# Fitting a nanobody to the sheet of a HicA toxin

An exposed β-sheet poses an awkward chemical problem: a binder has to cover nonpolar side chains without leaving nearby backbone groups stripped of water and unpaired. Here the sheet belonged to a type II toxin-antitoxin system HicA family toxin from Actinomycetes, and the site also took in a turn and part of a helix. Every structure and outcome described here was computed, and nothing was measured.

Target sequence: MVTEEPTRSVVRRLRKAGFARISTDGRHSKWAHPSGVWVAVPESHRMISPGVVRKINQTIQLSKDAMS

Starting nanobody (VHH): EVQLVESGGGLVQAGGSLRLFCAASGFTVSDYAVAWLRQAPGKRREWVATIFFTGFPMYADSVKDRFTISRDNAKNTVSLQMNSLKPEDTAIYFCARSGGSPGDPPATGKWYWGQGTQVTVSS

Predicted starting complex, target first:
């Protein structure tokens, strides 16, 4: 079970996993890994919902497998 | 059928430049992430650079500021401009397309690889 997290914590985790912000529309950013996987992050929010945190964690996991 | 064909490799002196090309067929290069990777003898394959469907480039720290990835949508090609080459850049360079697509995350799928082109940097 995941809980909500501060946006800054989620962004830090993405950066450490090798993701970069490749676009933004002012409310959401696309964060992509060199392997091509990506996830949308609602960076305008102070806190990231548990559903979005789960998707981000799943995408990070996929990035570890995709370049092997 | 998805195919990637690398060209432009060769022998170059240290400090020199070389431009690699990746010709794509069976897909549109602007719809996917396309990457360059390299493999030196006895070493693991190493990521070099990626251009995302948005056109945003990313580089490995070891090549940042020396290499430039770009694409030509009219020719359906991705290229890698390599400047200030070092002997450590000697490797077979591969072009690869991600298996995923720019859709709902997480994306999955097999990578599609080219055959590679040899780059040799002499001292």
């Amino acid at each position: 079970m995941v809980t909500e997290e501060p946006t800054r914590s989620v962004v830090r985790r993405l950066r450490k996993a090798g993701f970069a912000r490749i676009s933004t529309d002012g409310r959401h950013s696309k964060w992509a890994h060199p392997s091509g996987v990506w996830v949308a992050v609602p960076e305008s929010h102070r806190m990231i919902s548990p559903g979005v945190v789960r998707k981000i964690n799943q995408t990070i996991q996929l990035s570890k497998d995709a370049m092997s | 059928e998805v195919q990637l064909v690398e060209s432009g490799g060769g022998l170059v002196q240290a400090g020199g430049s070389l431009r690699l090309f990746c010709a794509a067929s069976g897909f549109t290069v602007s719809d996917y992430a396309v990457a360059w990777l390299r493999q030196a003898p006895g070493k693991r394959r190493e990521w070099v650079a990626t251009i995302f469907f948005t056109g945003f480039p990313m580089y490995a720290d070891s090549v940042k500021d020396r290499f430039t990835i770009s694409r030509d949508n009219a020719k359906n090609t991705v290229s890698l401009q390599m400047n200030s080459l070092k002997p450590e850049d000697t490797a077979i360079y591969f072009c690869a397309r991600s298996g995923g697509s720019p859709g709902d995350p997480p994306a999955t799928g097999k990578w599609y690889w080219g055959q590679g082109t040899q780059v040799t940097v002499s001292s």

Numbering is sequential along each chain and follows no antibody scheme. At the start, the binder's CDR2 lay across target A20, I22, K30, A32 to P34 and W38. Framework W47 reached target P34 and M67, while CDR3 placed P105 against W38 and W111 against S35 and M67. Each mutant was made from the current lead and compared with it, and its edits were kept only if it came out ahead.

## 1. T108→S

T108→S was predicted to be tolerated, with no real gain or loss. Neither side chain made a lasting contact from this CDR3 position, so the methyl group apparently mattered little. The starting design remained the current lead.

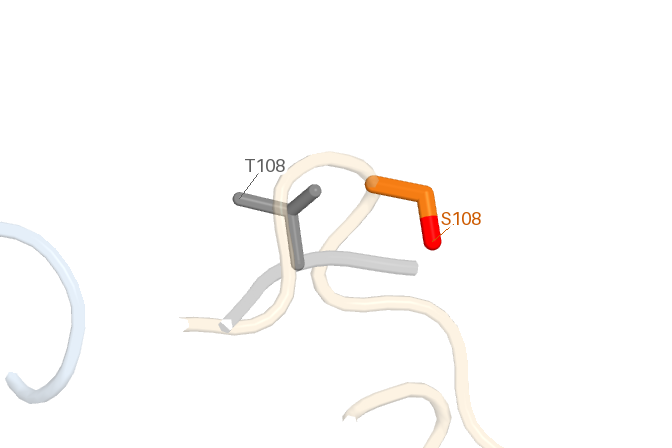
T108→S, with the old binder laid onto the new pose, the old side chain gray and the new one orange; target residues, blue in the close-ups, are too distant to appear here. Throughout, dashed lines are the polar contacts of just the one model drawn; only those that persist from model to model count as bonds in the text.

## 2. M58→V

M58→V was predicted to destabilize the complex severely. The CDR2 methionine had rested against target A20 and P34, and the mutant could not be placed reliably. Valine is shorter and branches near the backbone, so it probably could not span that surface.

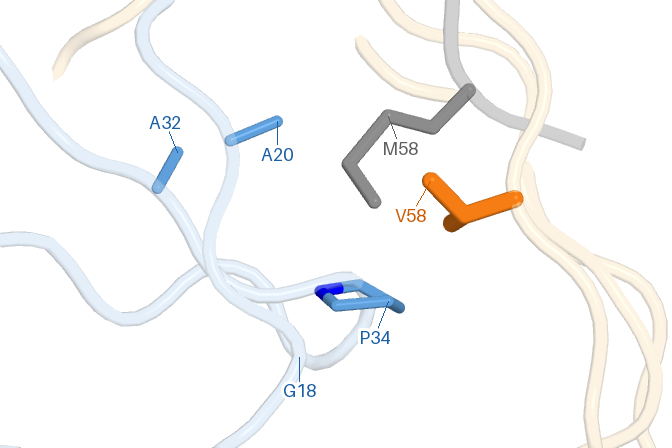
M58→V beside target G18, A20, A32 and P34.

## 3. F56→Q

F56→Q came out far behind in the prediction. The ring, also in CDR2, had covered target I22, whereas glutamine gave no dependable binding geometry. A polar amide was presumably a poor cover for an isoleucine.

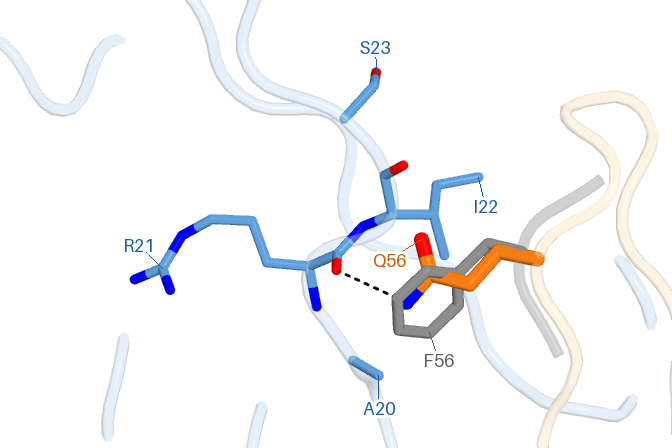
F56→Q alongside target A20, R21, I22 and S23.

## 4. F53→L

With F53→L, the modelled interface deteriorated sharply. In CDR2, F53 had sat among target I22, K30 and W38, and with leucine the docking became uncertain. A flat ring can lie against both an indole and a lysine's methylene chain, and hydrophobicity alone seemed unable to replace that fit.

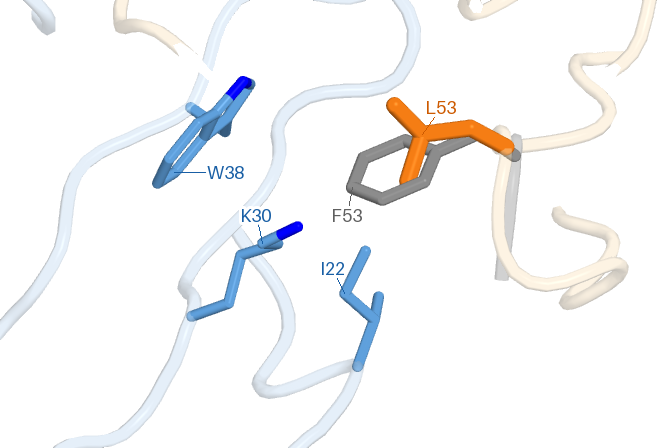
F53→L among target I22, K30 and W38.

## 5. F56→I

The F56→I mutant was predicted to bind more weakly. The ring's contact with target I22 gave way to a pose too uncertain to read. The penalty was smaller than for glutamine, suggesting that nonpolar character helped here but that phenylalanine's reach or shape counted too.

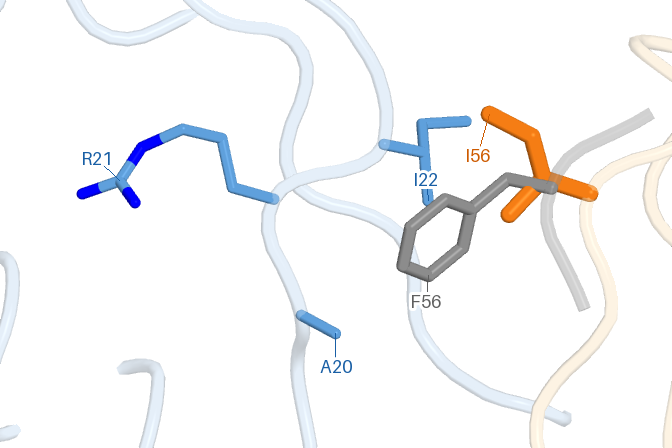
F56→I next to target A20, R21 and I22.

## 6. F53→S

F53→S was predicted to be damaging. It removed the ring that had met target I22, K30 and W38, and no trustworthy arrangement emerged. Both substitutions pointed to a preference for phenylalanine, although the contacts did not explain why serine cost less than leucine.

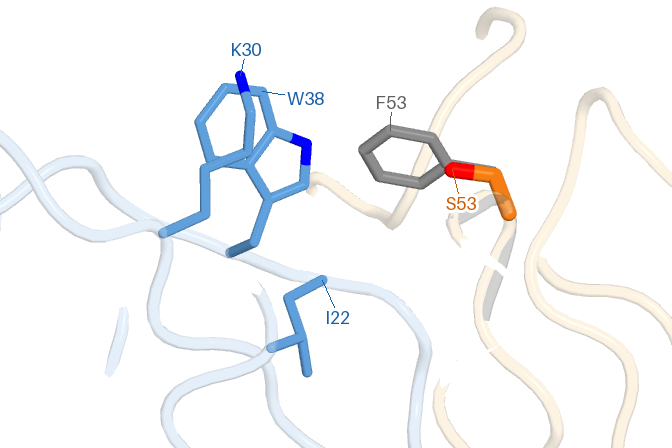
F53→S, laid onto the earlier design's pose, with target I22, K30 and W38.

## 7. S98→E

S98→E was predicted to weaken binding greatly. This CDR3 serine had only grazed target S35 and G36, and the glutamate mutant found no settled position. A longer, charged side chain may have been hard to fit and keep hydrated so close to the target's backbone.

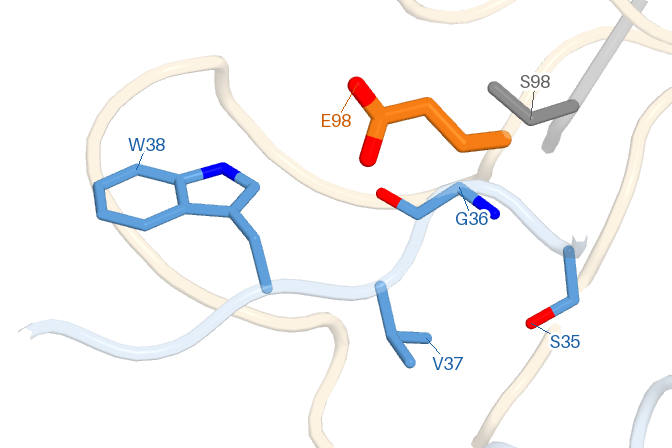
S98→E near target S35, G36, V37 and W38.

## 8. T54→L

T54→L fell far behind the current lead in the prediction. The CDR2 threonine had made only glancing contact with target I22 and S23, yet leucine left the binding mode unresolved. Crowding or loss of the hydroxyl could have been responsible, but such light contacts did not settle the matter.

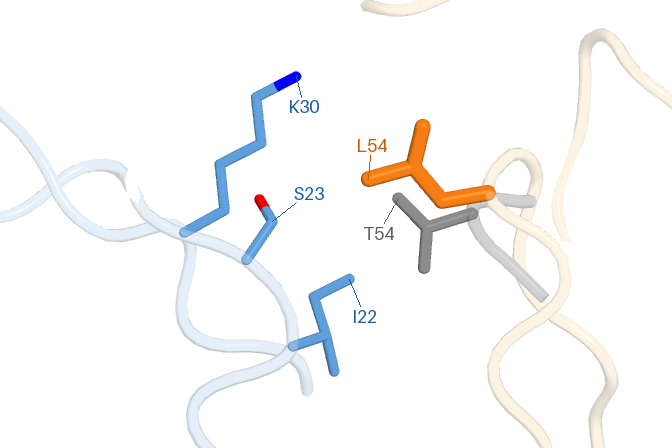
T54→L with target I22, S23 and K30.

## 9. T50→V

T50→V was predicted to be highly damaging. In CDR2, T50 had both leaned on target P34 and hydrogen-bonded to its backbone, and the valine mutant could not be docked with any certainty. Because valine is nearly the same shape, with a methyl in place of the hydroxyl, the missing hydrogen bond was the likeliest cause.

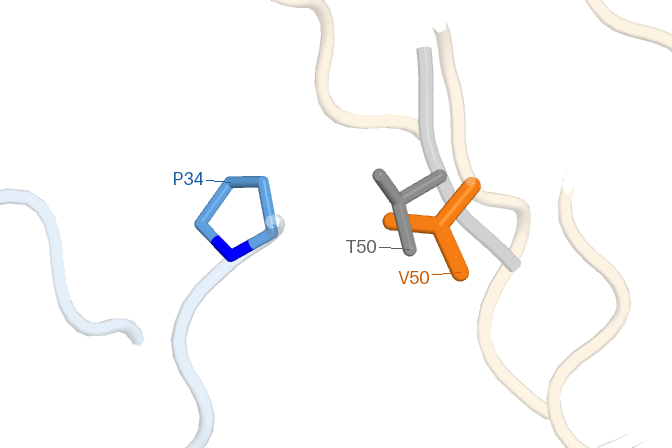
T50→V beside target P34.

## 10. F52→N

The modelled interface deteriorated badly with F52→N. The phenylalanine had occupied the middle of the CDR2 patch, touching target I22, A32, H33 and P34, while asparagine yielded no credible pose. A small polar group probably left that largely nonpolar space poorly filled.

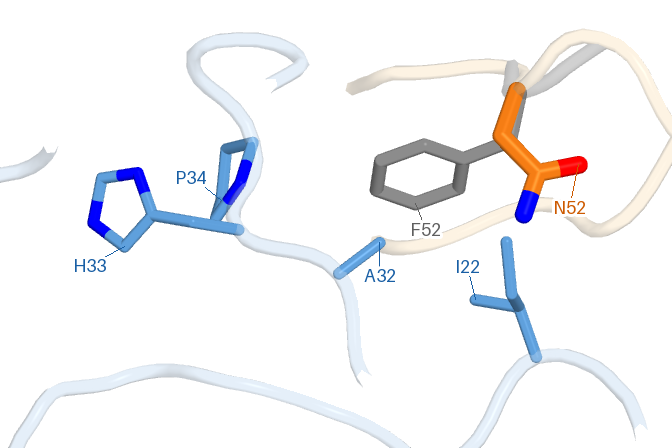
F52→N, laid onto the earlier design's pose, with target I22, A32, H33 and P34.

## 11. P102→R

P102→R was predicted to stabilize the complex, and this mutant replaced the starting design as the current lead. The CDR3 proline had made no persistent contact, and arginine merely brushed target W38. The clearer changes lay elsewhere: the backbone of binder S101 gained a hydrogen bond to W38, and binder T54 gained one to the backbone of target I22. Removing proline's constraint may have let the loop settle differently, and nothing in the contacts suggested a salt bridge.

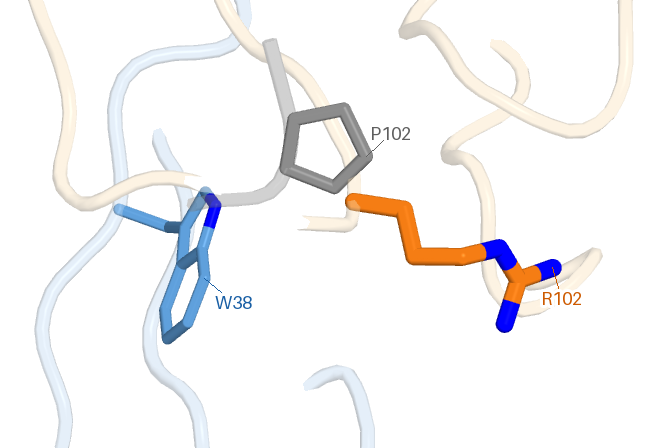
P102→R near target W38.

## 12. G109→A

G109→A came out level in the prediction and was not kept. Where the CDR3 glycine had lacked a regular partner, alanine touched target A66. Binder P106 also met target K55, but W111 lost target M67, so the gains and the loss may have cancelled.

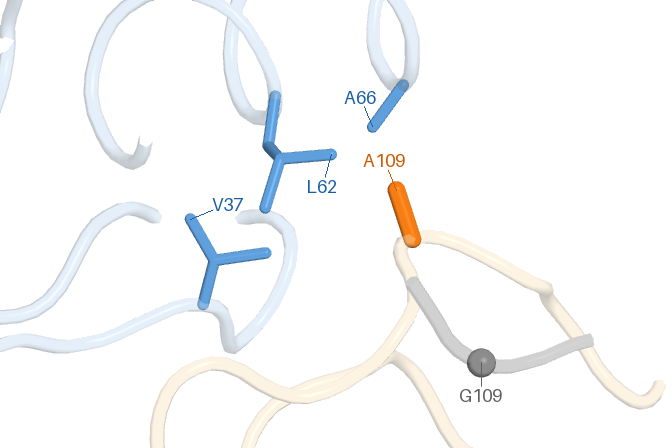
G109→A, with the old binder laid onto the new pose, near target V37, L62 and A66.

## 13. F52→M + M58→F + D104→S

F52→M + M58→F + D104→S was predicted to bind more tightly, and all three edits passed into the current lead. M52 kept target I22 and A32, gave up H33 and P34, and reached G36. F58 retained target A20 and P34 while spreading over I22, A32 and H33. In CDR3, position 104 only skimmed target W38 before and after.

Nearby, binder F56 picked up target A20. Binder F53 lost target I22, T54 lost its hydrogen bond to that residue, and W111 lost target M67. Exchanging the ring and the flexible chain may have suited the surface better, but this mutant alone could not assign credit among the edits.

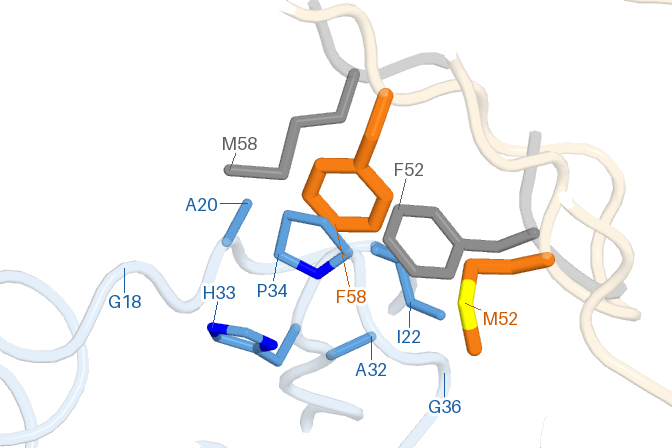
F52→M + M58→F against target residues including A20, I22, A32, H33, P34 and G36.

## 14. P105→S

The modelled interface improved with P105→S, which was carried forward. By this stage the CDR3 proline no longer held its original contact with target W38. Serine nestled against W38 and hydrogen-bonded to its backbone, while its own backbone bonded to target K55.

Its neighbours engaged too: the backbone of binder S104 bonded to W38, and P106 lay against K55 and T59 on the target's helix. Serine offers a hydroxyl, an amide hydrogen and a flexibility that proline lacks, which plausibly let the loop fit between strand and helix.

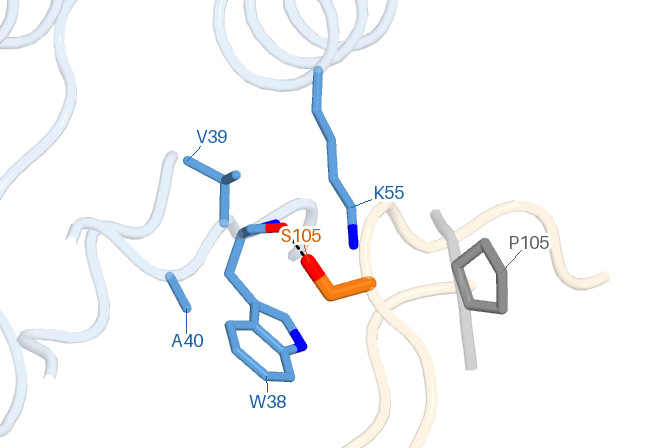
P105→S with target W38, V39, A40 and K55.

## 15. F53→S + F58→M + S104→T

F53→S + F58→M + S104→T was predicted to destabilize the complex greatly. Position 53 let go of target K30 and W38, position 58 kept A32 to P34 but lost A20 and I22, and position 104 lost its backbone hydrogen bond to W38. Binder M52 and T54 also came away from target I22, and F56 from A20. F53→S had been harmful alone in the starting design, but the shares of this broader loss could not be separated.

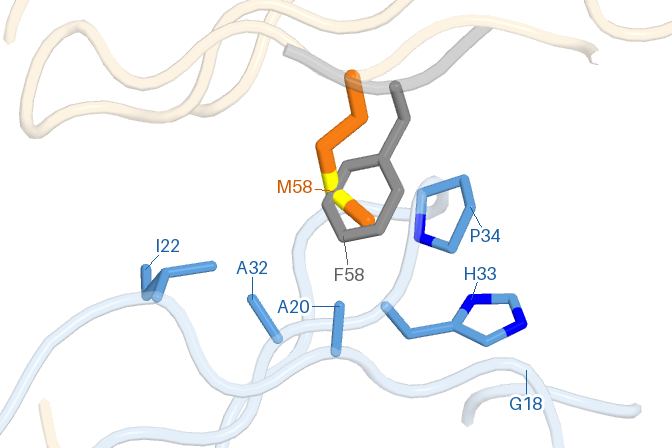
The F58→M edit, with target G18, A20, I22, A32, H33 and P34.

## 16. M52→F

The reversion M52→F came out behind in the prediction. Phenylalanine kept methionine's contacts with target I22, A32 and G36 and added H33 and W38. However, binder S98 lost the hydrogen bond that it made to the backbone of target S35 in the current lead. With F58 present, another rigid ring may have displaced that polar contact, whereas methionine could adapt.

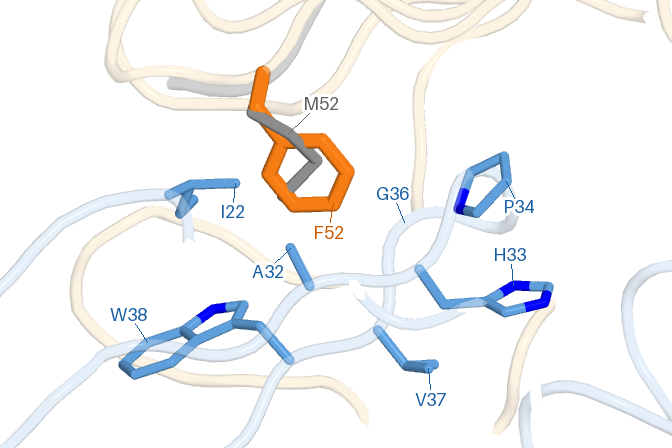
M52→F among target residues including I22, A32, H33, G36 and W38.

## 17. F56→G

The F56→G mutant was predicted to bind far more weakly. The ring had covered target A20 and I22, and glycine held on to neither. Added backbone flexibility may have contributed, but together with glutamine and isoleucine, this result argued for a broad nonpolar face here.

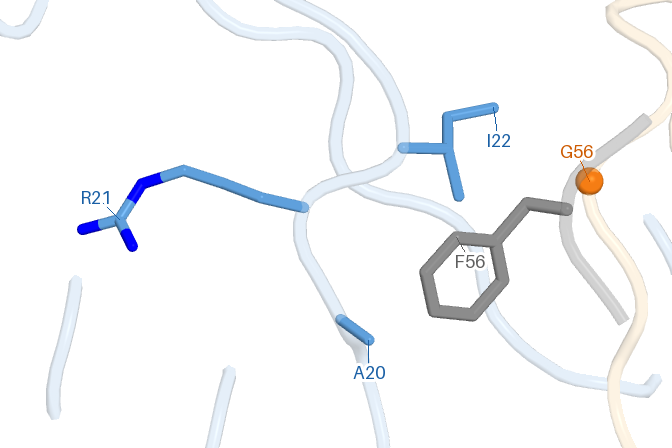
F56→G beside target A20, R21 and I22.

## 18. S98→H

S98→H was predicted to be damaging, so serine stayed. Histidine traded the hydrogen bond to the backbone of target S35 for contact with G36 and V37, and binder A33 also met G36. The extra packing apparently did not repay the lost bond. As with glutamate, a larger side chain seemed ill suited to this spot.

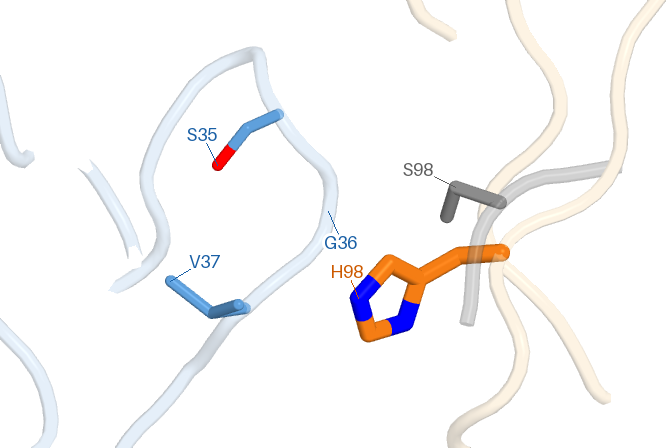
S98→H near target S35, G36 and V37.

## The final design

The best design was mutant 14, carrying F52→M + M58→F + P102→R + D104→S + P105→S. It came out far ahead of the starting nanobody in the prediction, with a confidently modelled interface. Its CDR3 extended to the target's helix, with P106 against K55, T59 and L62 and T108 against L62.

Final sequence: EVQLVESGGGLVQAGGSLRLFCAASGFTVSDYAVAWLRQAPGKRREWVATIMFTGFPFYADSVKDRFTISRDNAKNTVSLQMNSLKPEDTAIYFCARSGGSRGSSPATGKWYWGQGTQVTVSS

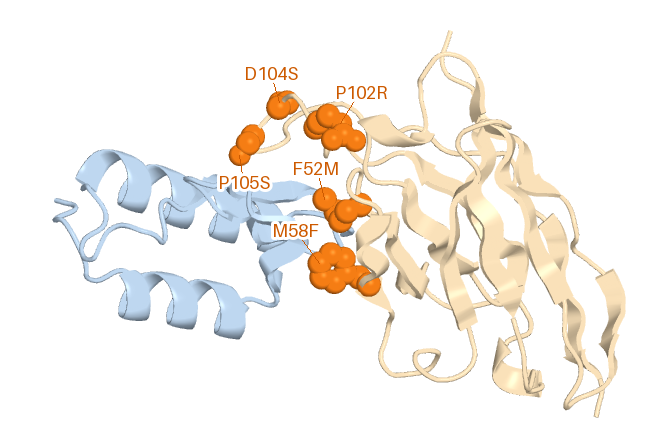
The whole final complex, with the target pale blue, the binder pale orange and the side chains that differ from the start as orange spheres.

## What this target wants from a binder

The predictions favored a broad nonpolar cover over target A20, I22 and A32 to P34. In the best combination it came from rings at binder 56 and 58 and a flexible methionine at 52. Binder F53 lay against target K30 and W38, while W47 and W111 flanked target P34, S35 and M67, although neither tryptophan was varied.

They also favored small hydroxyl-bearing residues facing the target's backbone: binder T50 at P34, S98 at S35 and S105 at W38. CDR3 fared better with its prolines at 102 and 105 replaced, and its own backbone then bonded to target W38 and K55.

The changes to avoid, by these predictions, were removing the rings at binder 53 or 56, putting a small polar residue at 52 or a short branched one at 58, deleting the hydroxyl at 50, and enlarging 54 or 98. Extra packing did not pay at 52 or 98 when it came at the cost of the hydrogen bond to target S35.